Substitutions in a minibinder against a 6-phosphogluconate dehydrogenase domain

The target is a 6-phosphogluconate dehydrogenase NADP-binding domain-containing protein from the Sclerotiniaceae, and the sequence used may be just one domain of it. Its site combines an open strand edge with a largely hydrophobic surface formed by a helix and neighbouring strands. Every structure and binding outcome described here is computed, not measured.

Target sequence: MSPLATVGIISIGEMGMGVAKLLIAHNYRVVTNIEGRSQDTHDRAQKSKIEPLPTDASLISQSDYILSIVPPRDALSLATRITTAFNSLSPPKSSPLYYLDLNAIAPATARSVASHISTTSPSIKFIDGGIIGGAPKLKNDTTTPNTTASIDPDL

Starting binder, 93 residues: MVKVVRLPGFPNGPMLIFRLSAEDVPESLEEFFEEMKKKAEEYEKKTGKKVEGISVREEKDVVNVYIYAEGLSAAELIVFALEMVEELKKLKQ

Co-folded model of the target and the binder:
């Protein structure tokens, strides 16, 4: 059975491993680049059916998605690694690459990542994601039509 | 590492926010929202875990999607959101 898509994850620490295992259970192919990492990291990948690829270029060429799951301080440097490798592809990648930043980064940092991607590798589709504790009275709001456009532009 | 931040006045538990370029969202936000509701219902049938709320908010060039699911781990919430992006790609084609 062919996978629904290929998802590259950097890094495969605790959160990245949890995401990878769920994606594999949902019929996604999960790839990563762990070149130079510990044997423990390689063993975890093998046990979980995560495919190590030898370079960032190979990771990107085979991926539909790149998930950035790193310490917040590394978010921009990872984006730089990815855009550098994306631009190095020969031939250029023919299909869109989605880059999901899933780190709890400040809005200014998220704008820096977005700006870097848009200026350096504009064909990459950037998605800024993050997890917070929840919205006020969300249960009441989600049952009404106000989930469409007409909302406060300052949010 | 993805972290859950509790803010005053919010329920406990993770909520995912993701921001899409308005160019990447279907012209009809209602169609997008209905597909997200359908996926949340399918997820509940498959897993027994409820996605309690989905909210969509448009700001200039960006569509913010808020997913509230108190019973989901952060990893589960991320996977659900990625599956919704897959559906978004199909709707744009």
């Amino acid at each position: 059975m062919s996978p629904l898509a290929t998802v590259g994850i950097i890094s495969i620490g605790e959160m990245g491993m949890g995401v990878a295992k769920l994606l594999i259970a949902h019929n996604y192919r999960v790839v990563t680049n762990i070149e130079g990492r510990s044997q423990d990291t390689h063993d975890r990948a093998q046990k979980s059916k995560i495919e190590p690829l030898p370079t960032d270029a190979s990771l990107i060429s085979q991926s539909d998605y790149i998930l950035s799951i790193v310490p917040p301080r590394d978010a921009l440097s990872l984006a730089t690694r990815i855009t550098t490798a994306f631009n190095s592809l020969s031939p250029p990648k023919s299909s869109p690459l989605y880059y999901l930043d899933l780190n709890a980064i400040a809005p200014a940092t998220a704008r820096s990542v977005a700006s870097h991607i848009s200026t350096t590798s504009p064909s990459i589709k950037f998605i800024d994601g993050g997890i917070i504790g929840g919205a006020p009275k969300l249960k009441n709001d989600t049952t009404t039509p106000n989930t469409t456009a007409s909302i406060d532009p300052d949010l | 590492m993805v972290k859950v931040v509790r803010l005053p006045g919010f329920p406990n538990g993770p909520m995912l926010i993701f921001r899409l370029s308005a160019e990447d969202v279907p012209e009809s936000l209602e169609e997008f929202f209905e597909e997200m509701k359908k996926k949340a219902e399918e997820y509940e049938k498959k897993t027994g875990k409820k996605v309690e709320g989905i909210s969509v908010r448009e700001e200039k060039d960006v569509v913010n999607v808020y997913i509230y699911a108190e019973g989901l781990s952060a990893a589960e919430l991320i996977v659900f959101a990625l599956e919704m992006v897959e559906e978004l790609k199909k709707l744009k084609q």

The binder's first strand pairs through M15, I17 and R19 with the backbone of target I132, G130 and D128. Its second helix lies across target V19, L22, L23, Y28, Y65 and Y98. Each step substitutes binder residues in the reference, meaning the best design so far, which is initially the starting binder.

Carrying L7->H and L82->E, the binder is predicted to be greatly impaired relative to the reference. The model cannot place it with confidence. Binder L7 is a loop residue without a steady target contact, whereas L82, on the second helix, nestles among target V7, L23, Y28, Y65 and L67. Burying a carboxylate there is the likelier cause, although the pair does not separate the effects.

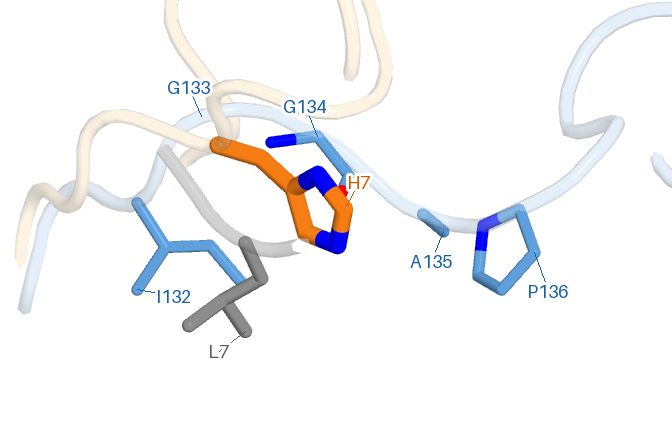
L7->H laid onto the earlier pose near target I132 to P136, with the old side chain gray, the new one orange and target residues blue. In every panel, a dashed line is a polar contact in that particular model; a bond that most other predictions lack is treated as absent in the text.

Introducing V4->A is expected to leave binding about intact. The valine, in a loop near the binder's N terminus, has no lasting contact with the target. In a shifted pose the alanine meets target L155, with no evident benefit, and the reference stays.

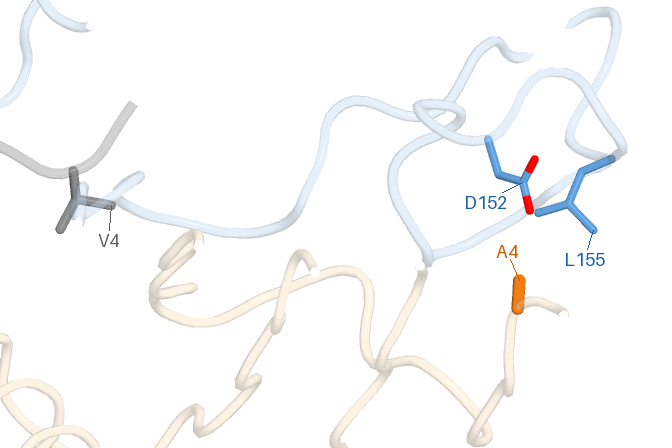
V4->A near target D152 and L155, with the old binder laid onto the new pose.

For I54->Q, the prediction is weaker binding than the reference. The isoleucine, on the binder's second strand, only grazes target T142 and T147, and the glutamine loses even that. The binder moves and its L82 parts from target Y28. A branched hydrophobic residue may support this strand better, which would make the effect indirect.

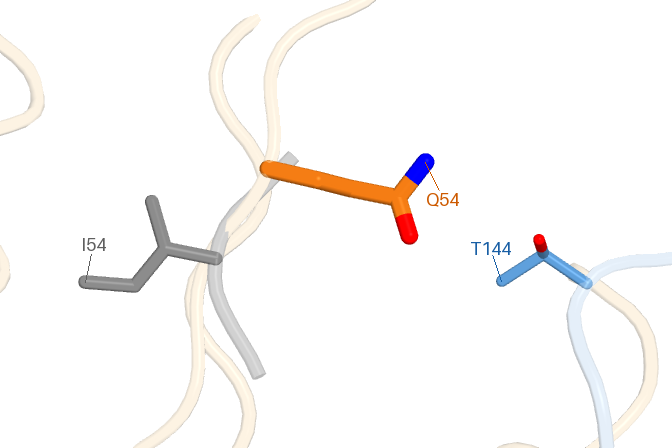
I54->Q near target T144, with the old binder laid onto the new pose.

With the reference as the baseline, E76->K and V85->Y sharply lower predicted affinity. No reliable placement emerges. Both lie on the binder's second helix, E76 against target L22 and V85 among target Y65, Y98 and I127. A tyrosine may be too large for the space valine fills, but the charge reversal could also contribute.

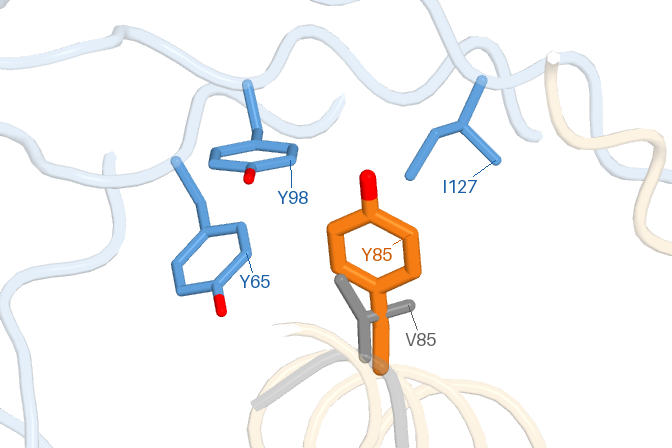
V85->Y laid onto the earlier pose, with target Y65, Y98 and I127.

The computed effect of L20->E with K89->R is unfavorable. On the first strand, glutamate still lies against target I127, but it is a poorer partner than leucine for that hydrophobic side chain. On the second helix, arginine keeps the lysine's contact with target Y98 and adds a hydrogen bond to target Y65. The altered pose also brings binder K92 near the like charge of target K125. Either this repulsion or the glutamate could outweigh the new bond.

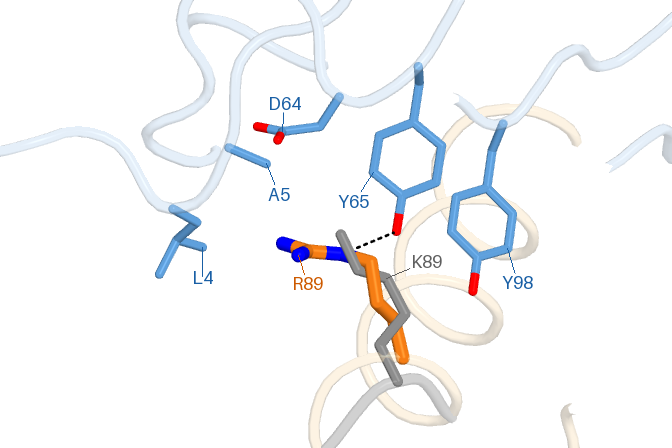
K89->R with target D64, Y65 and Y98.

The result for L29->W with V56->N is poorer predicted binding. Position 29, on the binder's first helix, makes no steady target contact as either residue. The second strand loses the backbone hydrogen bond from V56 to target T147, and the asparagine merely brushes target A149. As the binder shifts, its E83 also lets go of target H26 and Y28, so the cost may be spread across the interface.

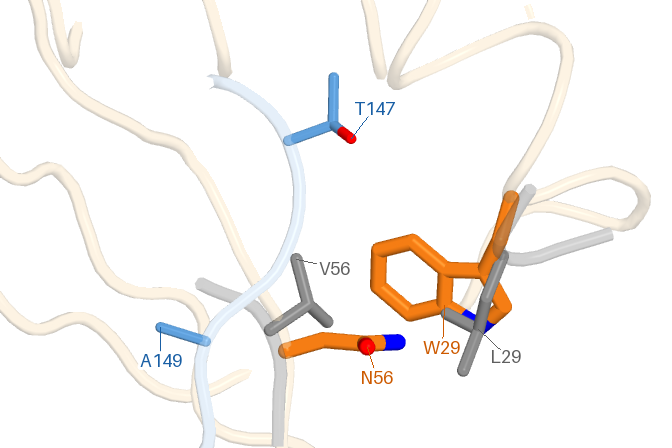
V56->N and L29->W, with target T147 and A149.

With F10->M and L20->S, the binder is modelled as binding less well than the reference. The loop phenylalanine rests on target P136, while methionine only skims target A135 and K137. Serine at binder position 20 loses target I127 altogether. Both give up hydrophobic contact, and either could be responsible.

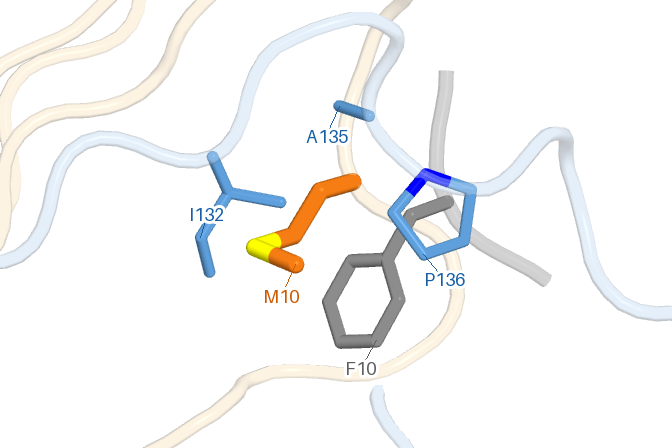
F10->M near target I132, A135 and P136, with the old binder laid onto the new pose.

Introducing F10->L and K89->R is predicted to raise binding, and this design becomes the reference. Leucine gives up the contact with target P136. Arginine keeps target Y98 and now forms a salt bridge with target D64, a plausible source of the gain. The same arginine made no such bridge alongside L20->E, so its role seems to depend on the pose, and neither step tests it alone.

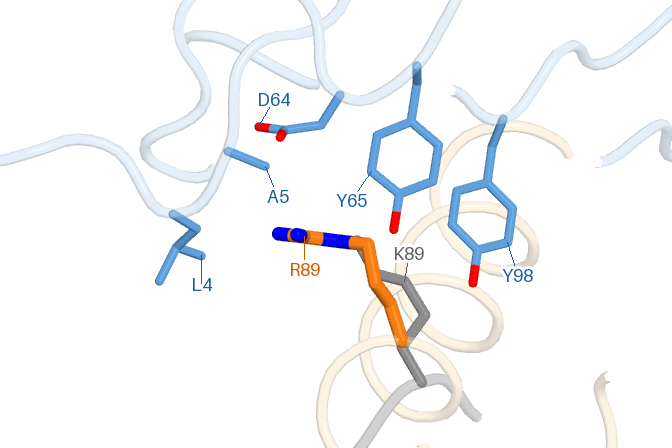
K89->R with target L4, A5, D64, Y65 and Y98.

For L7->I with P8->V, computed binding is about level with the reference, which is kept. Binder position 7 loses a faint touch on target A135, and the valine picks up target P145, which the proline did not reach. This loop appears to tolerate a modest exchange of hydrophobic contacts.

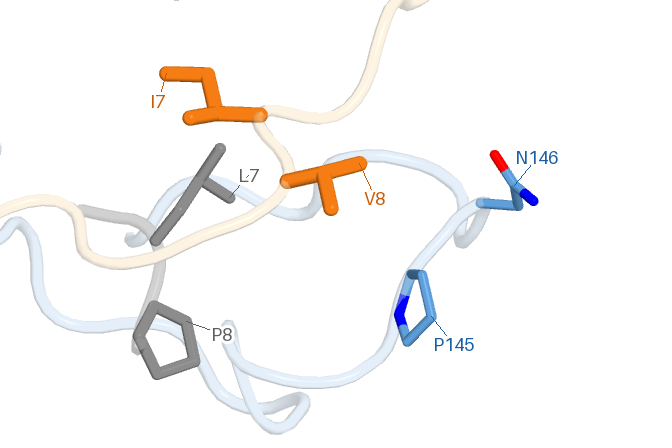
L7->I and P8->V near target P145 and N146, with the old binder laid onto the new pose.

Measured against the reference in the model, R6->Y and I78->Y greatly lower predicted affinity. The loop arginine has only glancing contact with target I132 and P136, and its replacement has none that lasts. On the second helix, I78 fits against target V19 and L102. Tyrosine keeps these, reaches target M15, I69 and I131, and hydrogen bonds to the L102 backbone. However, binder L16 loses target G130, V79 loses target V19, and E86 loses a backbone hydrogen bond with target Y65. The large ring probably gains its contacts by displacing the rest of the binder.

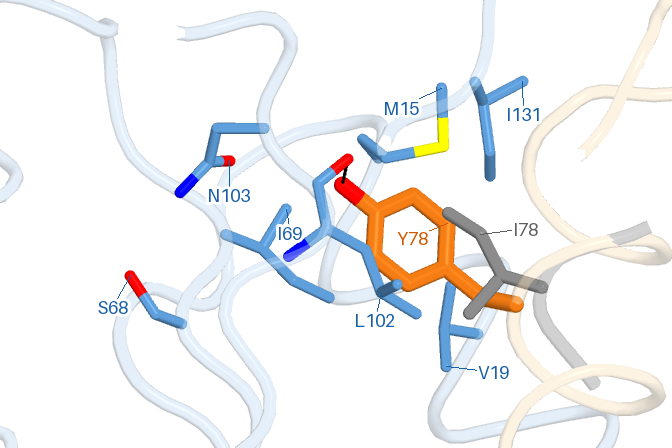
I78->Y with target M15, V19, I69, L102 and I131.

The predicted effect of E86->H is favorable, and it is carried into the reference. The glutamate, late in the second helix, hydrogen bonds to target Y65. Histidine retains a hydrogen bond and also lays its ring against the tyrosine. In the adjusted pose, binder R89 gains target Y65 and the D64 backbone, and L82 gains target L23. Some contacts go, including the salt bridge from binder R19 to target D128. The gain belongs to this lone substitution, probably because a polar ring suits the aromatic neighbour.

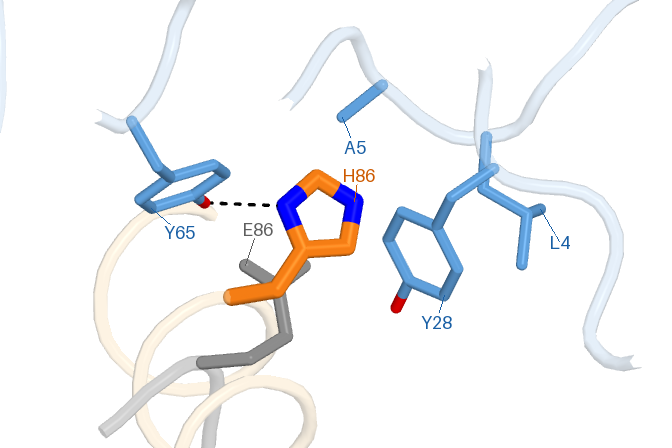
E86->H with target L4, A5, Y28 and Y65.

P14->K with A74->D gives improved predicted binding, and both join the reference. At the start of the first strand, proline scarcely reaches target I132, while lysine lies along target I131. On the second helix, aspartate keeps the alanine's contact with target M15 and adds I131. Binder G13 gains a backbone hydrogen bond with target G134, and the R19 salt bridge returns. Removing proline may free the backbone to extend the strand pairing, though the credit cannot be divided.

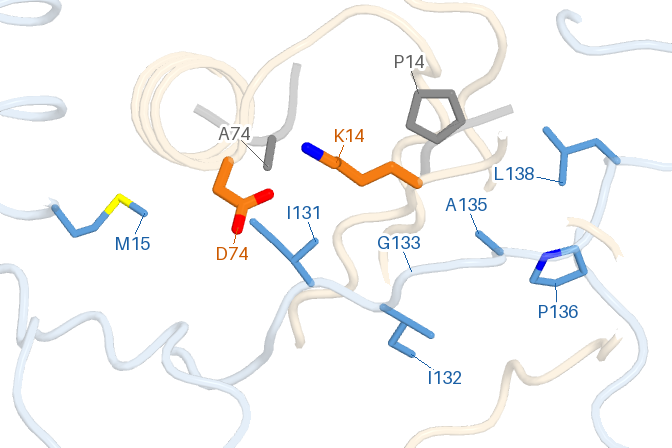
A74->D and P14->K with target M15, I131, I132 and G133.

Carrying L10->F and K14->V, the binder is predicted to be weaker than the reference. Its L10 now lies against target K137, and the restored phenylalanine finds no steady partner. Valine only brushes target I131 and I132, and binder L77 loses I131 too. A long side chain at position 14 may cover that isoleucine better than a short, branched one.

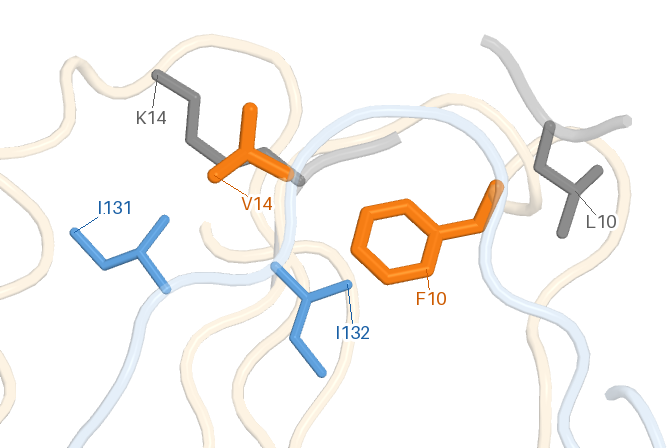
L10->F and K14->V near target I131 and I132, with the old binder laid onto the new pose.

Introducing V4->Y and D74->S should leave modelled binding much as it is, and the reference holds. The tyrosine just reaches target N146. Serine loosens the aspartate's contacts with target M15 and I131, while binder I78 regains target L102. The negative charge at binder position 74 therefore seems dispensable.

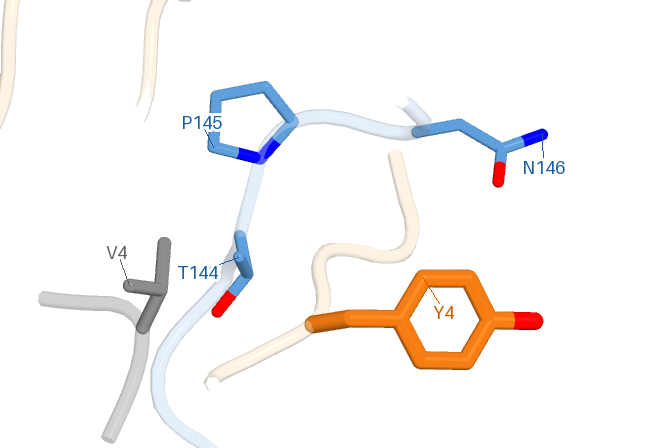
V4->Y near target T144, P145 and N146, with the old binder laid onto the new pose.

For G9->K with I54->V, the prediction is improved binding, making this the reference. Neither the loop position nor the strand position has a steady target contact before or after. The binder settles differently, with its V85 gaining target Y65 and its E83 no longer lying against target H26. These contacts do not clearly explain the gain.

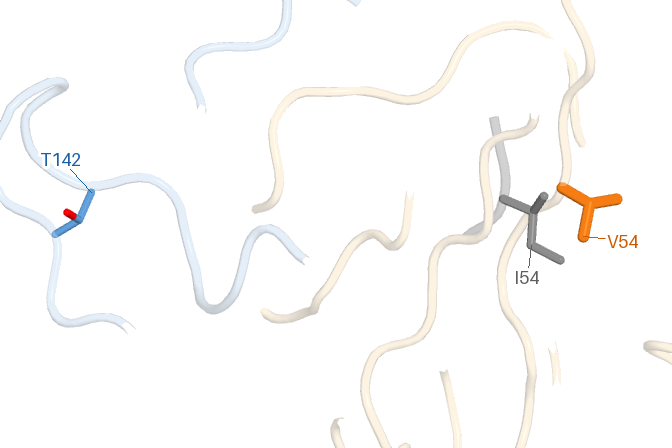
I54->V with target T142.

Relative to the reference, R19->F and L20->R lower computed affinity by a large margin. Phenylalanine preserves the backbone hydrogen bond with target D128 but cannot form the salt bridge. Arginine at position 20 makes only slight contact with target F126 and I127. Binder G13 also loses target G134, I78 loses target L67, and V85 loses target Y65. The pair puts a hydrophobic group beside the target's acid and a charge beside its isoleucine, a likely mismatch on both sides of the strand.

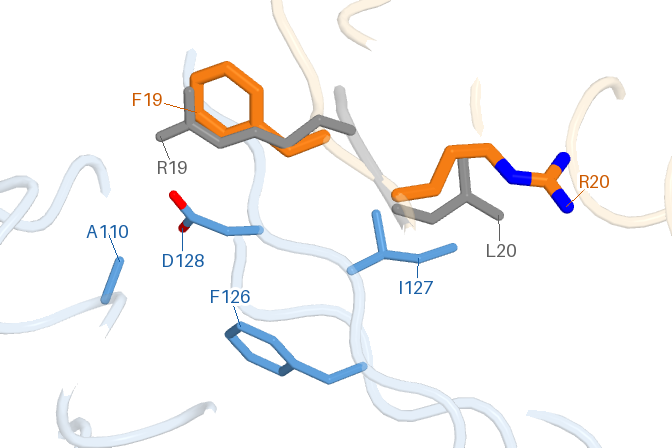
R19->F and L20->R with target F126, I127 and D128.

The modelled effect of E35->I with V56->P is unfavorable. Neither position, on the first helix and second strand respectively, steadily touches the target in the reference or the variant. Yet binder V85 slips from target Y65, and R89 no longer lies against target D64. Proline lacks a backbone NH and may disturb the binder's own sheet.

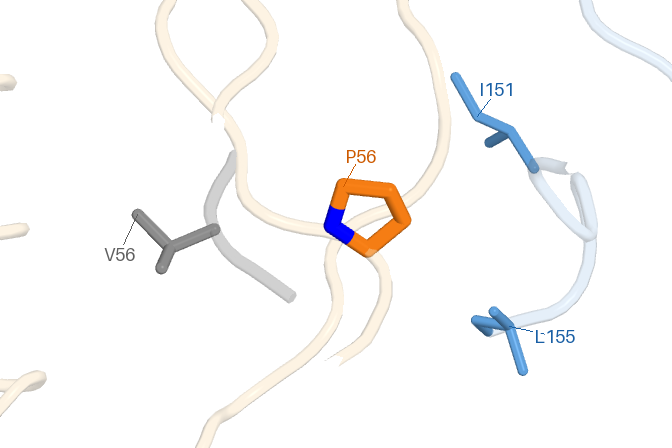
V56->P near target I151 and L155, with the old binder laid onto the new pose.

F18->L with K39->A comes out with poorer predicted binding. Leucine keeps the first strand's contact with target I127, and position 39, on the first helix, stays out of contact. Binder I78 loses target L67, while other contacts form along the second helix. The smaller side chain at position 18 may fill the interface less well, but the contacts leave the cause open.

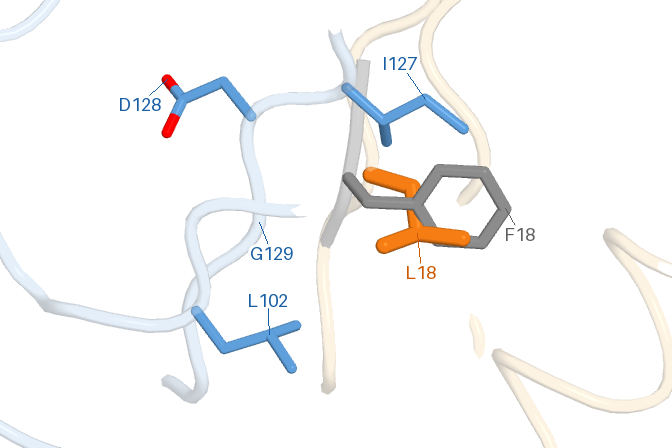
F18->L with target L102, I127, D128 and G129.

The best design overall carries G9->K, F10->L, P14->K, I54->V, A74->D, E86->H and K89->R. It is predicted to bind far better than the starting binder, with a confidently modelled interface.

Final binder: MVKVVRLPKLPNGKMLIFRLSAEDVPESLEEFFEEMKKKAEEYEKKTGKKVEGVSVREEKDVVNVYIYAEGLSDAELIVFALEMVHELRKLKQ

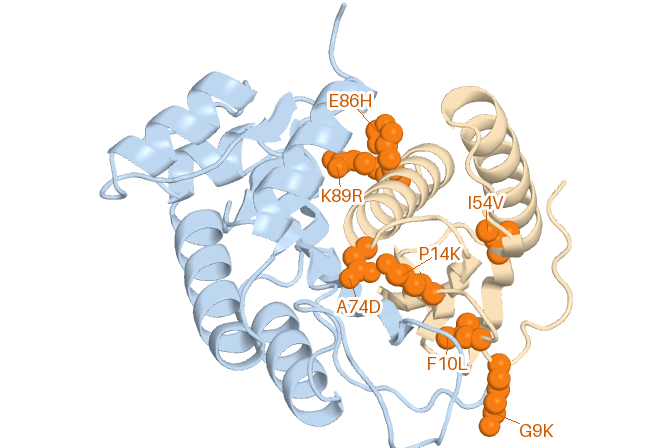
The final complex, with the target pale blue, the binder pale orange and side chains that differ from the start as orange spheres.

The predictions favor a binder strand that pairs with target D128, G130 and I132 and extends to G134. Along it, they favor a long side chain at position 14 beside target I131, phenylalanine and leucine at 18 and 20 against target I127, and arginine at 19 opposite target D128. Binder D24 adds a salt bridge to target K125.

On the second helix, they favor aliphatic residues at 78, 79, 82 and 85, covering the surface from target V19 and L22 to Y65 and Y98. Polar residues suit the rim: E83 at target H26, histidine at 86 against target Y65, and arginine at 89 reaching target D64. Binder positions 4 and 74 appear tolerant.

The predictions disfavor polar or charged residues at binder positions 20 and 82, tyrosine at 78 or 85, loss of arginine at 19, and replacing the branched hydrophobic residues at 54 and 56 with polar ones or proline. Apart from I54->Q, these cautions come from paired substitutions, so the blame placed on any one residue is an inference.